# How an antibody Fv meets a halobacterial output domain

The starting design was an antibody Fv modelled against a halobacterial output domain-containing protein from Natrialbaceae. Its heavy chain (HC) made most of the contacts: CDR-H3 ran alongside a target strand, pairing with it through backbone hydrogen bonds, while CDR-H1 rested against a helix. The light chain (LC) added a phenylalanine from CDR-L1 beside the strand.

Target sequence: MATEHHRNDIGGNSSTDEQTYVFSPEKAPSLAVVEAVASASETDPTAIPPLYDAIEPDALDATFESASSQPGATRRVSFSYDGFDVTVDGGPAVTVTLE

Starting design: VH: EVQLVESGGGLVQPGGSLRLSCAASGFVYVLFLMNWVRQAPGKGLEWVGEIRNKLLGYTTHYAESVKGRFTISRDDSKNSLYLQMNSLKTEDTAVYYCARGEGGGGSIKIETDDPNPWGQGTTVTVSS VL: DIVMTQTPLSLSVTPGQPASISCKSSQSLVDSFGDDALNWVLQKPGQSPQRLIYEASNRDSGVPDRFSGSGSGTDFTLKISRVEAEDVGVYYCMQEYSRLTFGQGTKLEIK

This is the structural model for those sequences.
């Protein structure tokens, strides 16, 4: 299945290392990020660096409270974590994209 | 709804002091850098200074024209931003706005669907 | 500090006609996420500033689609495809790459 959409370059020597993980809307974004990174690196979640070193987990979760498309809602949070460029998108589901 | 409400402006003599406050609501305040911006009568917008978020150690930066006289602080538990102004000069006469900066800072970016909020401003007049 | 230069400083436009405002920065505004840290802000008469465009080309919620931003790096343009009476005010380009700096402002008036 194709995950070949890149924001910046479609035709380059792109590594399609971008991976998208979709979680239930009840999943805390902080947990979703850790699970996605652990899955992508094929590592036990307890063995990857603590998320707190990259972003305060409770603040990340609070940003997406009332995860909805209402005006003023946080749409996206981007940060570096454990060697990945992590993007969390808000919406009806929690979506984590790793690059 | 996202809101920023400035207060504390007034008339003060040169050499005096004044403290401005900004109350924030409707967004996750702790994640955002906060700025003070001013506008002298008939002039454009001028940055006064910033305070970074907790992740970035609450570091502050100031425009050269106010460095050493103005101090920015924040209280994340009260969603509040402050500007302490000392040794005021007539050149400091302006409308002062607080403005939400970019969320995160450094290696974190936060995007929202709302307009970047600016308050209504509070007027500081420095006159003898 | 990053210097922002706007041209023109004043526009007088017939209603329904287009308007274009240029903004140039003294250095690239492309941040570590690959986005241009350039905003367009409107201050209508007697009002506080309000953001129209962020990251050079993204309209904020509620901003009419007759407003468009373009450009990258150091050269940016705000266009209004059909100017309306409610568009009068002063337009500022503003960078958030580092310590905020603003262009001088462009005053838009209706002929």
């Amino acid at each position: 299945m194709a995950t070949e959409h890149h924001r910046n370059d479609i035709g380059g020597n792109s590594s399609t290392d971008e991976q998208t993980y979709v979680f239930s809307p009840e999943k805390a974004p902080s947990l979703a990020v850790v699970e996605a990174v652990a899955s992508a690196s094929e590592t036990d979640p307890t063995a990857i660096p603590p998320l707190y070193d990259a972003i305060e987990p409770d603040a990340l979760d609070a940003t997406f409270e009332s995860a909805s498309s209402q005006p003023g809602a946080t749409r996206r949070v981007s940060f570096s974590y454990d060697g990945f460029d992590v993007t969390v998108d808000g919406g009806p589901a929690v979506t984590v994209t790793l690059e | 709804e996202v809101q920023l409400v400035e207060s504390g402006g007034g008339l003060v003599q040169p050499g005096g002091s004044l403290r401005l406050s900004c109350a924030a609501s409707g967004f996750v305040y702790v994640l955002f850098l906060m700025n003070w911006v001013r506008q002298a009568p008939g002039k454009g917008l001028e940055w006064v200074g910033e305070i970074r978020n907790k992740l970035l150690g609450y570091t502050t930066h100031y425009a050269e024209s106010v460095k050493g006289r103005f101090t920015i602080s924040r209280d994340d538990s009260k969603n509040s931003l402050y500007l302490q102004m000392n040794s005021l000069k007539t050149e400091d006469t302006a409308v002062y706005y607080c403005a939400r900066g970019e969320g995160g800072g450094g290696s974190i970016k936060i995007e929202t669907d709302d307009p970047n909020p600016w308050g209504q401003g509070t007027t500081v007049t420095v006159s003898s | 500090d990053i210097v922002m230069t706007q041209t023109p400083l004043s526009l007088s436009v017939t209603p329904g006609q287009p308007a274009s405002i240029s903004c140039k920065s003294s250095q690239s505004l492309v941040d570590s996420f690959g986005d241009d840290a350039l905003n367009w802000v409107l201050q209508k008469p007697g009002q506080s500033p309000q953001r129209l465009i962020y990251e050079a080309s993204n309209r904020d919620s509620g901003v009419p689609d007759r407003f468009s931003g373009s450009g990258s790096g150091t050269d940016f343009t705000l266009k209004i495809s059909r100017v309306e009476a409610e568009d009068v005010g002063v337009y500022y380009c503003m960078q958030e790459y580092s310590r905020l700096t603003f262009g001088q402002g462009t005053k838009l008036e209706i002929k």

All structures and binding effects described here were computed, and none has been tested by experiment. Numbering is sequential along each chain and does not follow an antibody scheme. Each mutant was compared with the parent sequence, meaning the best design up to that point.

## CDR-H3 and the neighbouring light chain

The HC I110L/LC D35T mutant ranked worse than the starting design. HC I110, in CDR-H3, had rested against V77 on the target strand, whereas LC D35 in CDR-L1 had no consistent contact. The mutant could not be placed on the target with confidence. Leucine lacks the branch near the backbone that suits isoleucine to an extended strand, which may have mattered, but the two mutations were not separated.

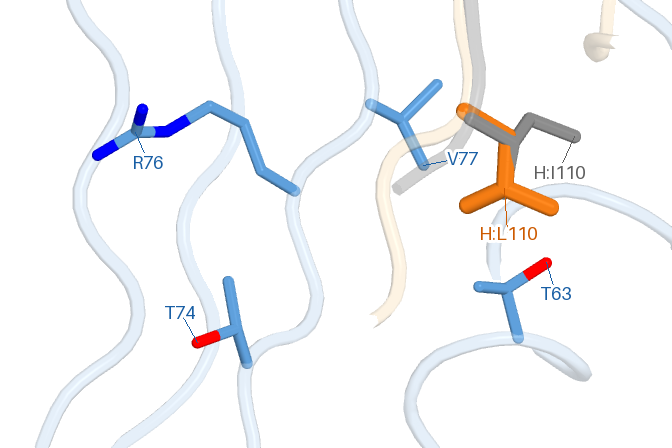
HC I110L near target T63, T74, R76 and V77, with the old side chain in gray, the new one in orange and target residues in blue. In every panel, a dashed line is a polar contact in that particular model; the description keeps to bonds found in a majority of the models.

LC Y54R/Y97A was predicted to be advantageous and became the parent sequence. At LC framework position 54, a tyrosine that grazed target R75 gave way to an arginine, bringing two positive charges close together. LC position 97, in CDR-L3, made no lasting contact before or after. Neither observation explains the gain. Elsewhere, however, HC V28, L31 and L55 picked up contacts with target A59, I55 and A54, respectively, so the pair may have acted indirectly by changing how the Fv sat.

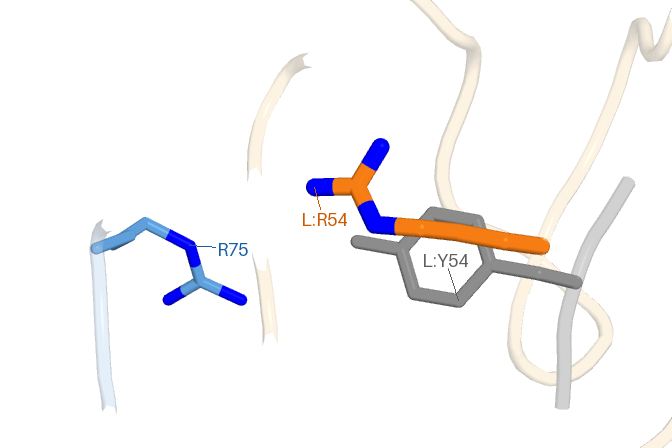
LC Y54R beside target R75.

## CDR-H2 and the helical patch

HC L55W was expected to reduce affinity and was not kept. The CDR-H2 leucine had leaned on target A54. Tryptophan preserved that contact, reached target I55 and E56, and formed a hydrogen bond to the backbone of target Y52. These added contacts do not account for the result, although fitting such a bulky ring could have carried a cost of its own. Touching more of the target did not make a better design.

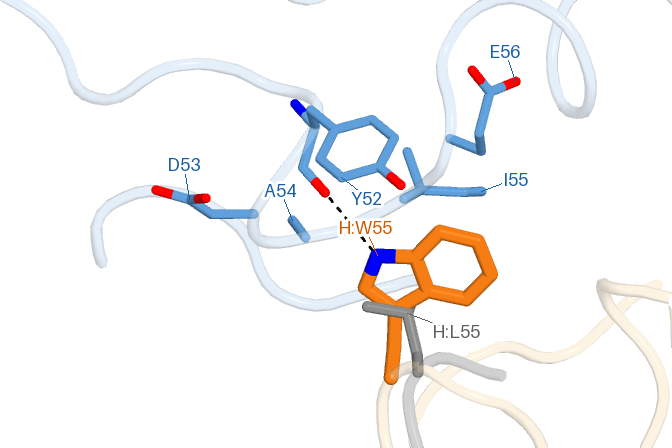
HC L55W with target Y52, D53, A54, I55 and E56.

## Along the target strand

The CDR-H3 mutant HC I108S/D114Q ranked far worse, and its model gave no reliable binding arrangement. In the parent sequence, HC I108 had made a hydrophobic contact with target I55, and HC D114 had lain against G72 in a target loop. A small, polar serine would cover target I55 poorly, which is a plausible cause, though removing the negative charge at HC 114 may also have contributed.

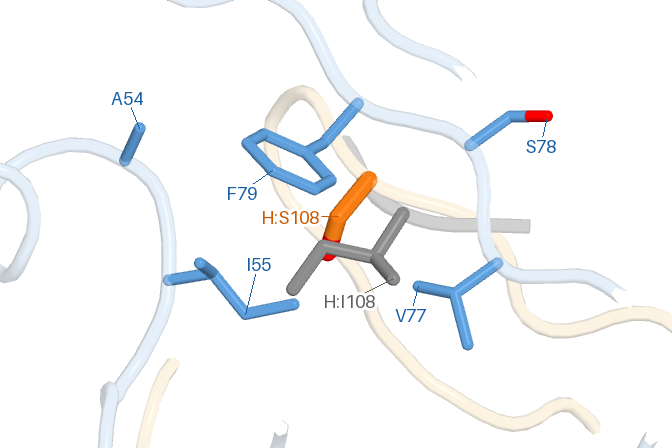
HC I108S among target A54, I55, V77, S78 and F79.

HC E111Q/D113L, which removed two acidic groups from the same loop, was predicted to bind worse. Glutamine at HC 111 retained the backbone hydrogen bonds to target R75 and R76, as well as the packing against the latter. The visible change was at HC 113, where aspartate had touched target G72 and formed a salt bridge with target R75, while leucine merely lay against that arginine. Losing the charge pair probably hurt, given this basic stretch of the target, but neither mutation was tested alone.

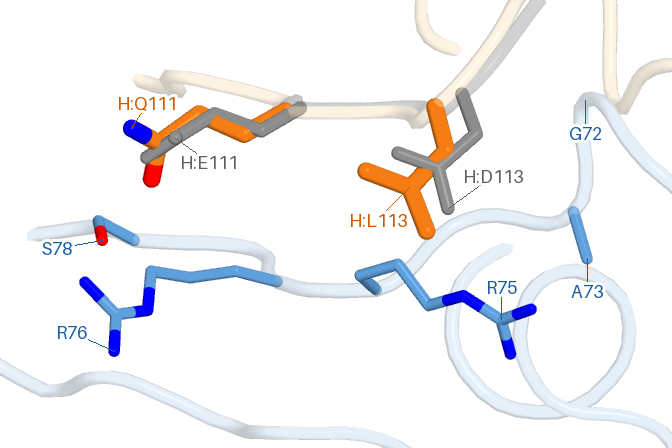
HC E111Q/D113L with target G72, A73, R75, R76 and S78.

Combining HC K109G/LC F33Q was predicted to be severely damaging. Both original residues had engaged target S78, the CDR-H3 lysine through a backbone hydrogen bond and the CDR-L1 phenylalanine through packing. No trustworthy placement emerged for the mutant. Glycine can still make backbone hydrogen bonds, but its flexibility may have loosened the strand pairing just as glutamine took away the adjacent aromatic surface.

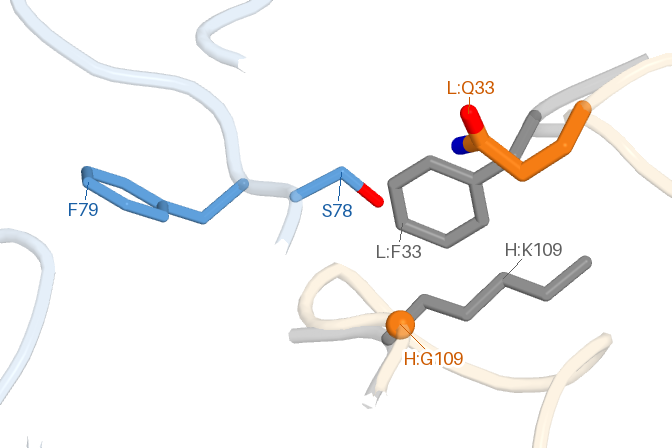
HC K109G/LC F33Q beside target S78 and F79.

## Around the rim of the interface

LC R54H/S61I was predicted to be tolerated, ranking about level with the parent sequence, which stayed in place. Histidine at LC 54 ended the close approach of like charges at target R75 and made no stable contact itself. In CDR-L2, LC S61 had only brushed target P71, whereas isoleucine settled against target G72 and A73. HC E111 also gained a salt bridge with target R76. These changes looked favorable, yet they brought no net advantage.

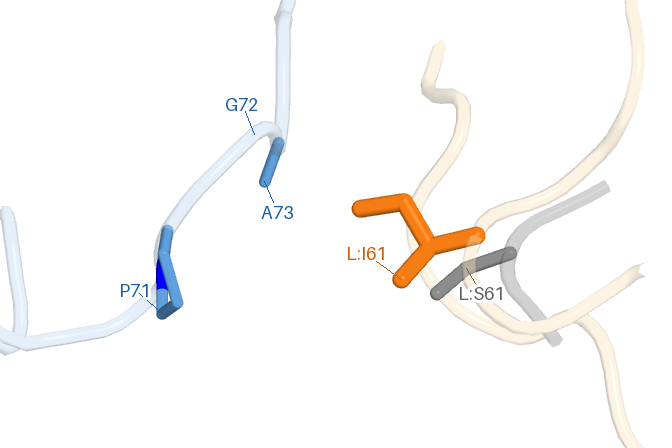
LC S61I near target P71, G72 and A73.

The single mutation HC N53I was expected to enhance affinity and was carried forward. Neither asparagine nor isoleucine at this CDR-H2 position kept up any contact with the target, so direct interactions offer no explanation. The hydrophobic side chain might have supported the loop's shape from within the antibody.

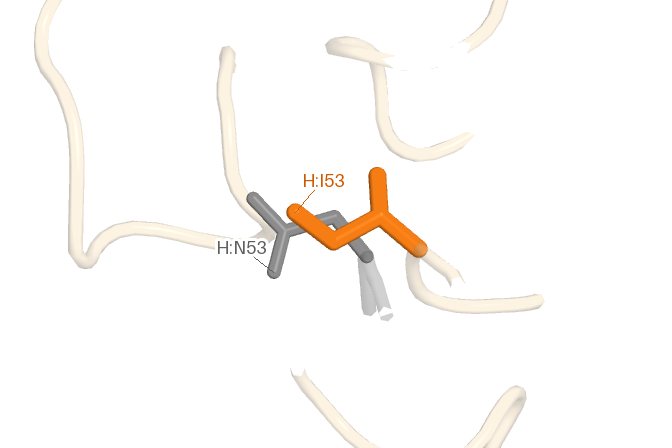
HC N53I, with no target residue close enough to be drawn.

## The middle of CDR-H3

HC S107I/I110V ranked better, and both mutations joined the parent sequence. HC S107 had skimmed target S78 and F79, and isoleucine extended this light contact to target S80. At HC 110, valine sat against target V77 as isoleucine had. Both incoming residues are β-branched and favor extended backbones, so they may have steadied the strand pairing. That reading also fits the poorer showing of the mutant with leucine at HC 110, although neither mutation can be credited individually.

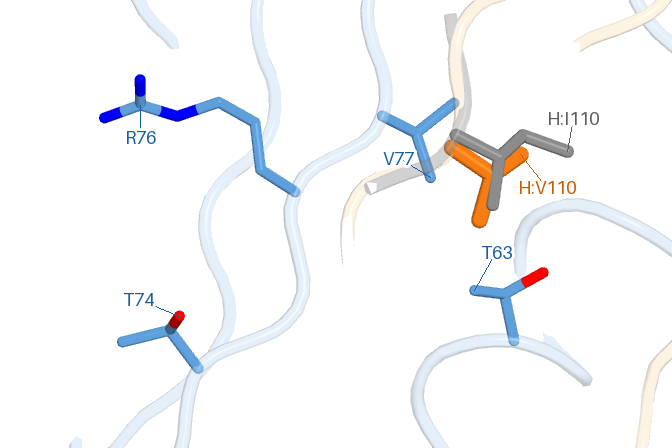
HC I110V with target T63, T74, R76 and V77.

## CDR-H1 and CDR-H2 against the helices

HC K54N left predicted binding about unchanged and was not adopted. The CDR-H2 lysine had made only glancing contact with target E56, while asparagine formed a hydrogen bond to it. Exchanging a loose charge attraction for a hydrogen bond that must compete with water may have been a roughly even trade.

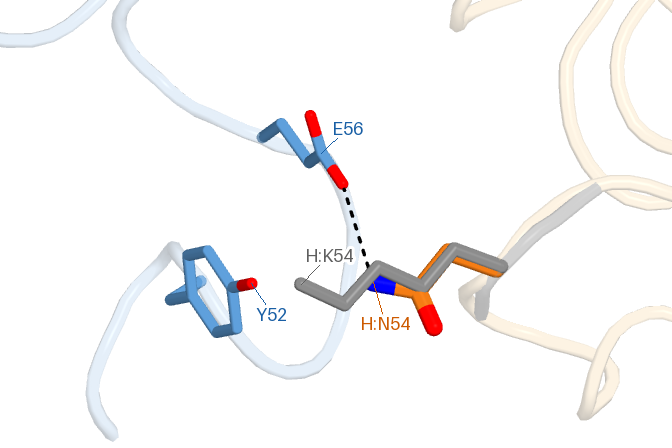
HC K54N near target Y52 and E56.

In CDR-H1, HC V28G was predicted to be damaging. Valine had covered A59, A62 and T63 on the target helix, but glycine made only faint contact with target A59 and T63. A new contact between HC V30 and target E56 was evidently not enough to compensate. The small residues on this helix face probably need a nonpolar side chain reaching toward them, and glycine may also have made the loop more mobile.

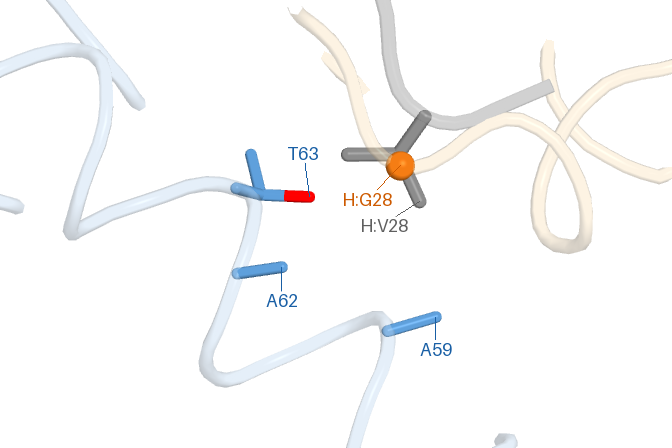
HC V28G facing target A59, A62 and T63.

The HC L31F/L55P mutant was predicted to bind far worse. In CDR-H1, phenylalanine kept the leucine's contacts with target I55 and A59 and added target L60. In CDR-H2, HC L55 had by now only lightly touched target residues Y52 through I55, and proline lost even that. So small a loss of contact hardly explains so large a drop. Proline may have distorted its loop, or the larger ring may have fitted awkwardly.

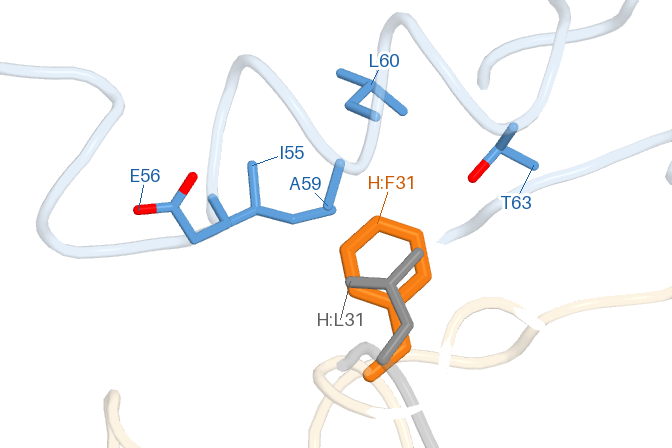
HC L31F among target I55, E56, A59, L60 and T63.

At the same positions, HC L31E/L55S ranked far worse than the parent sequence, and its position on the target was left uncertain. Glutamate would put a charge where HC L31 had met the nonpolar side chains of target I55 and A59, a likely penalty because charged groups are costly to strip of water. Serine also removed hydrophobic surface from CDR-H2, so the blame could not be assigned to one site. Both leucines stayed.

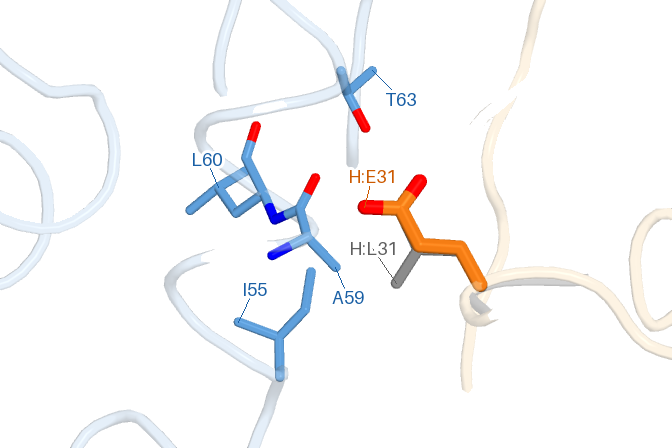
HC L31E laid onto the earlier design's pose, with target I55, A59, L60 and T63.

## The flanks of the paired strand

HC K54R/D113Y ranked about the same as the parent sequence and was set aside. Where the CDR-H2 lysine had scarcely reached target E56, arginine formed a salt bridge with it, lay against target Y52 and made hydrogen bonds to that tyrosine, including its backbone. In CDR-H3, HC D113 had only skirted target G72, A73 and T74, and the new tyrosine rested on target R75. The richer contacts gave no net benefit. In this parent the salt bridge to target R75 came from HC D114, which may be why HC D113 could now be replaced.

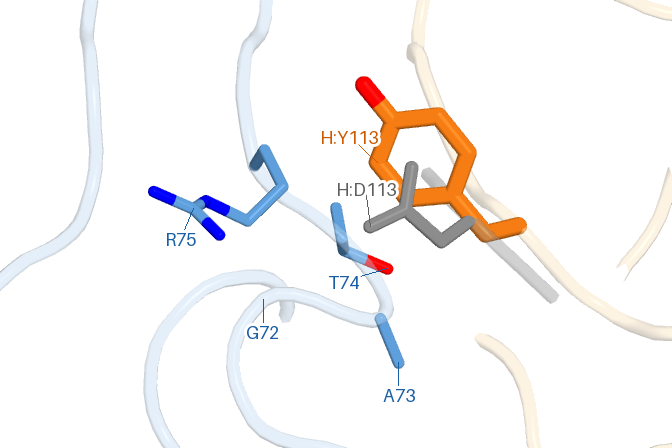
HC D113Y with target G72, A73, T74 and R75.

HC I107K/LC L29V was predicted to be tolerated, with no gain to carry forward. Lysine at HC 107 kept the same marginal contact with target S78, F79 and S80, and LC position 29 in CDR-L1 had no regular target partner in either form. HC D113 gained a hydrogen bond to the backbone of target T74. The acceptance of lysine suggests that HC 107 was fairly exposed and did not strictly require a hydrophobic or β-branched residue.

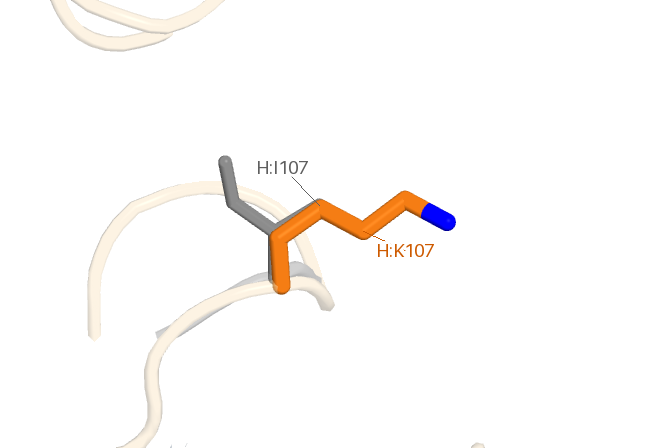
HC I107K, with no target residue near enough to be shown.

## The interface as a whole

The best design carried HC N53I/S107I/I110V and LC Y54R/Y97A. It ranked far better than the starting design, and its interface was modelled with confidence.

Final design: VH: EVQLVESGGGLVQPGGSLRLSCAASGFVYVLFLMNWVRQAPGKGLEWVGEIRIKLLGYTTHYAESVKGRFTISRDDSKNSLYLQMNSLKTEDTAVYYCARGEGGGGIIKVETDDPNPWGQGTTVTVSS VL: DIVMTQTPLSLSVTPGQPASISCKSSQSLVDSFGDDALNWVLQKPGQSPQRLIREASNRDSGVPDRFSGSGSGTDFTLKISRVEAEDVGVYYCMQEASRLTFGQGTKLEIK

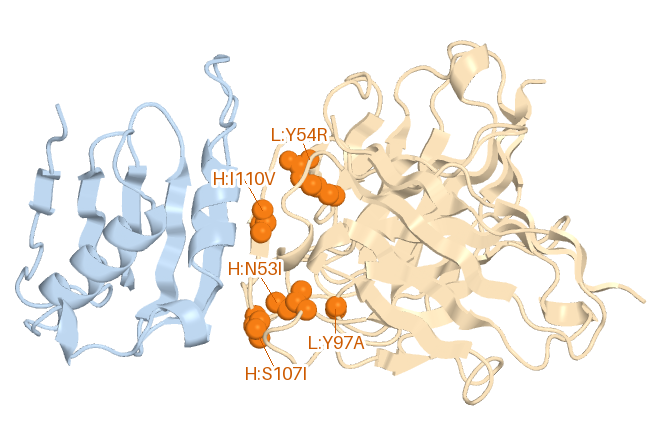
The whole final complex, with the target in pale blue, the binder in pale orange and side chains that differ from the start as orange spheres.

For this target, the predictions favor a CDR-H3 that pairs with the strand, with the backbones of HC K109 and E111 bonded to target S78 and R76. Around that pairing they favor hydrophobic side chains: HC I108 against target I55, a β-branched residue at HC 110 against target V77, and aromatic LC F33 beside target S78. Target R75 appears to prefer an acidic partner, supplied in the best design by HC D114, with HC T112 packed alongside.

On the helical side, the predictions favor aliphatic residues of moderate size: HC V28 over target A59, A62 and T63, HC L31 against target I55 and A59, and leucine nearby at HC 55. Isoleucine is preferred to asparagine at HC 53 despite its lack of a steady target contact, while HC 54 and 107 allow some variety. The models argue against glycine at HC 28 and tryptophan at HC 55. On the less direct evidence of paired mutations, they also discourage polar or charged replacements at the hydrophobic anchors, extra bulk at HC 31, proline at HC 55 and glycine within the paired strand.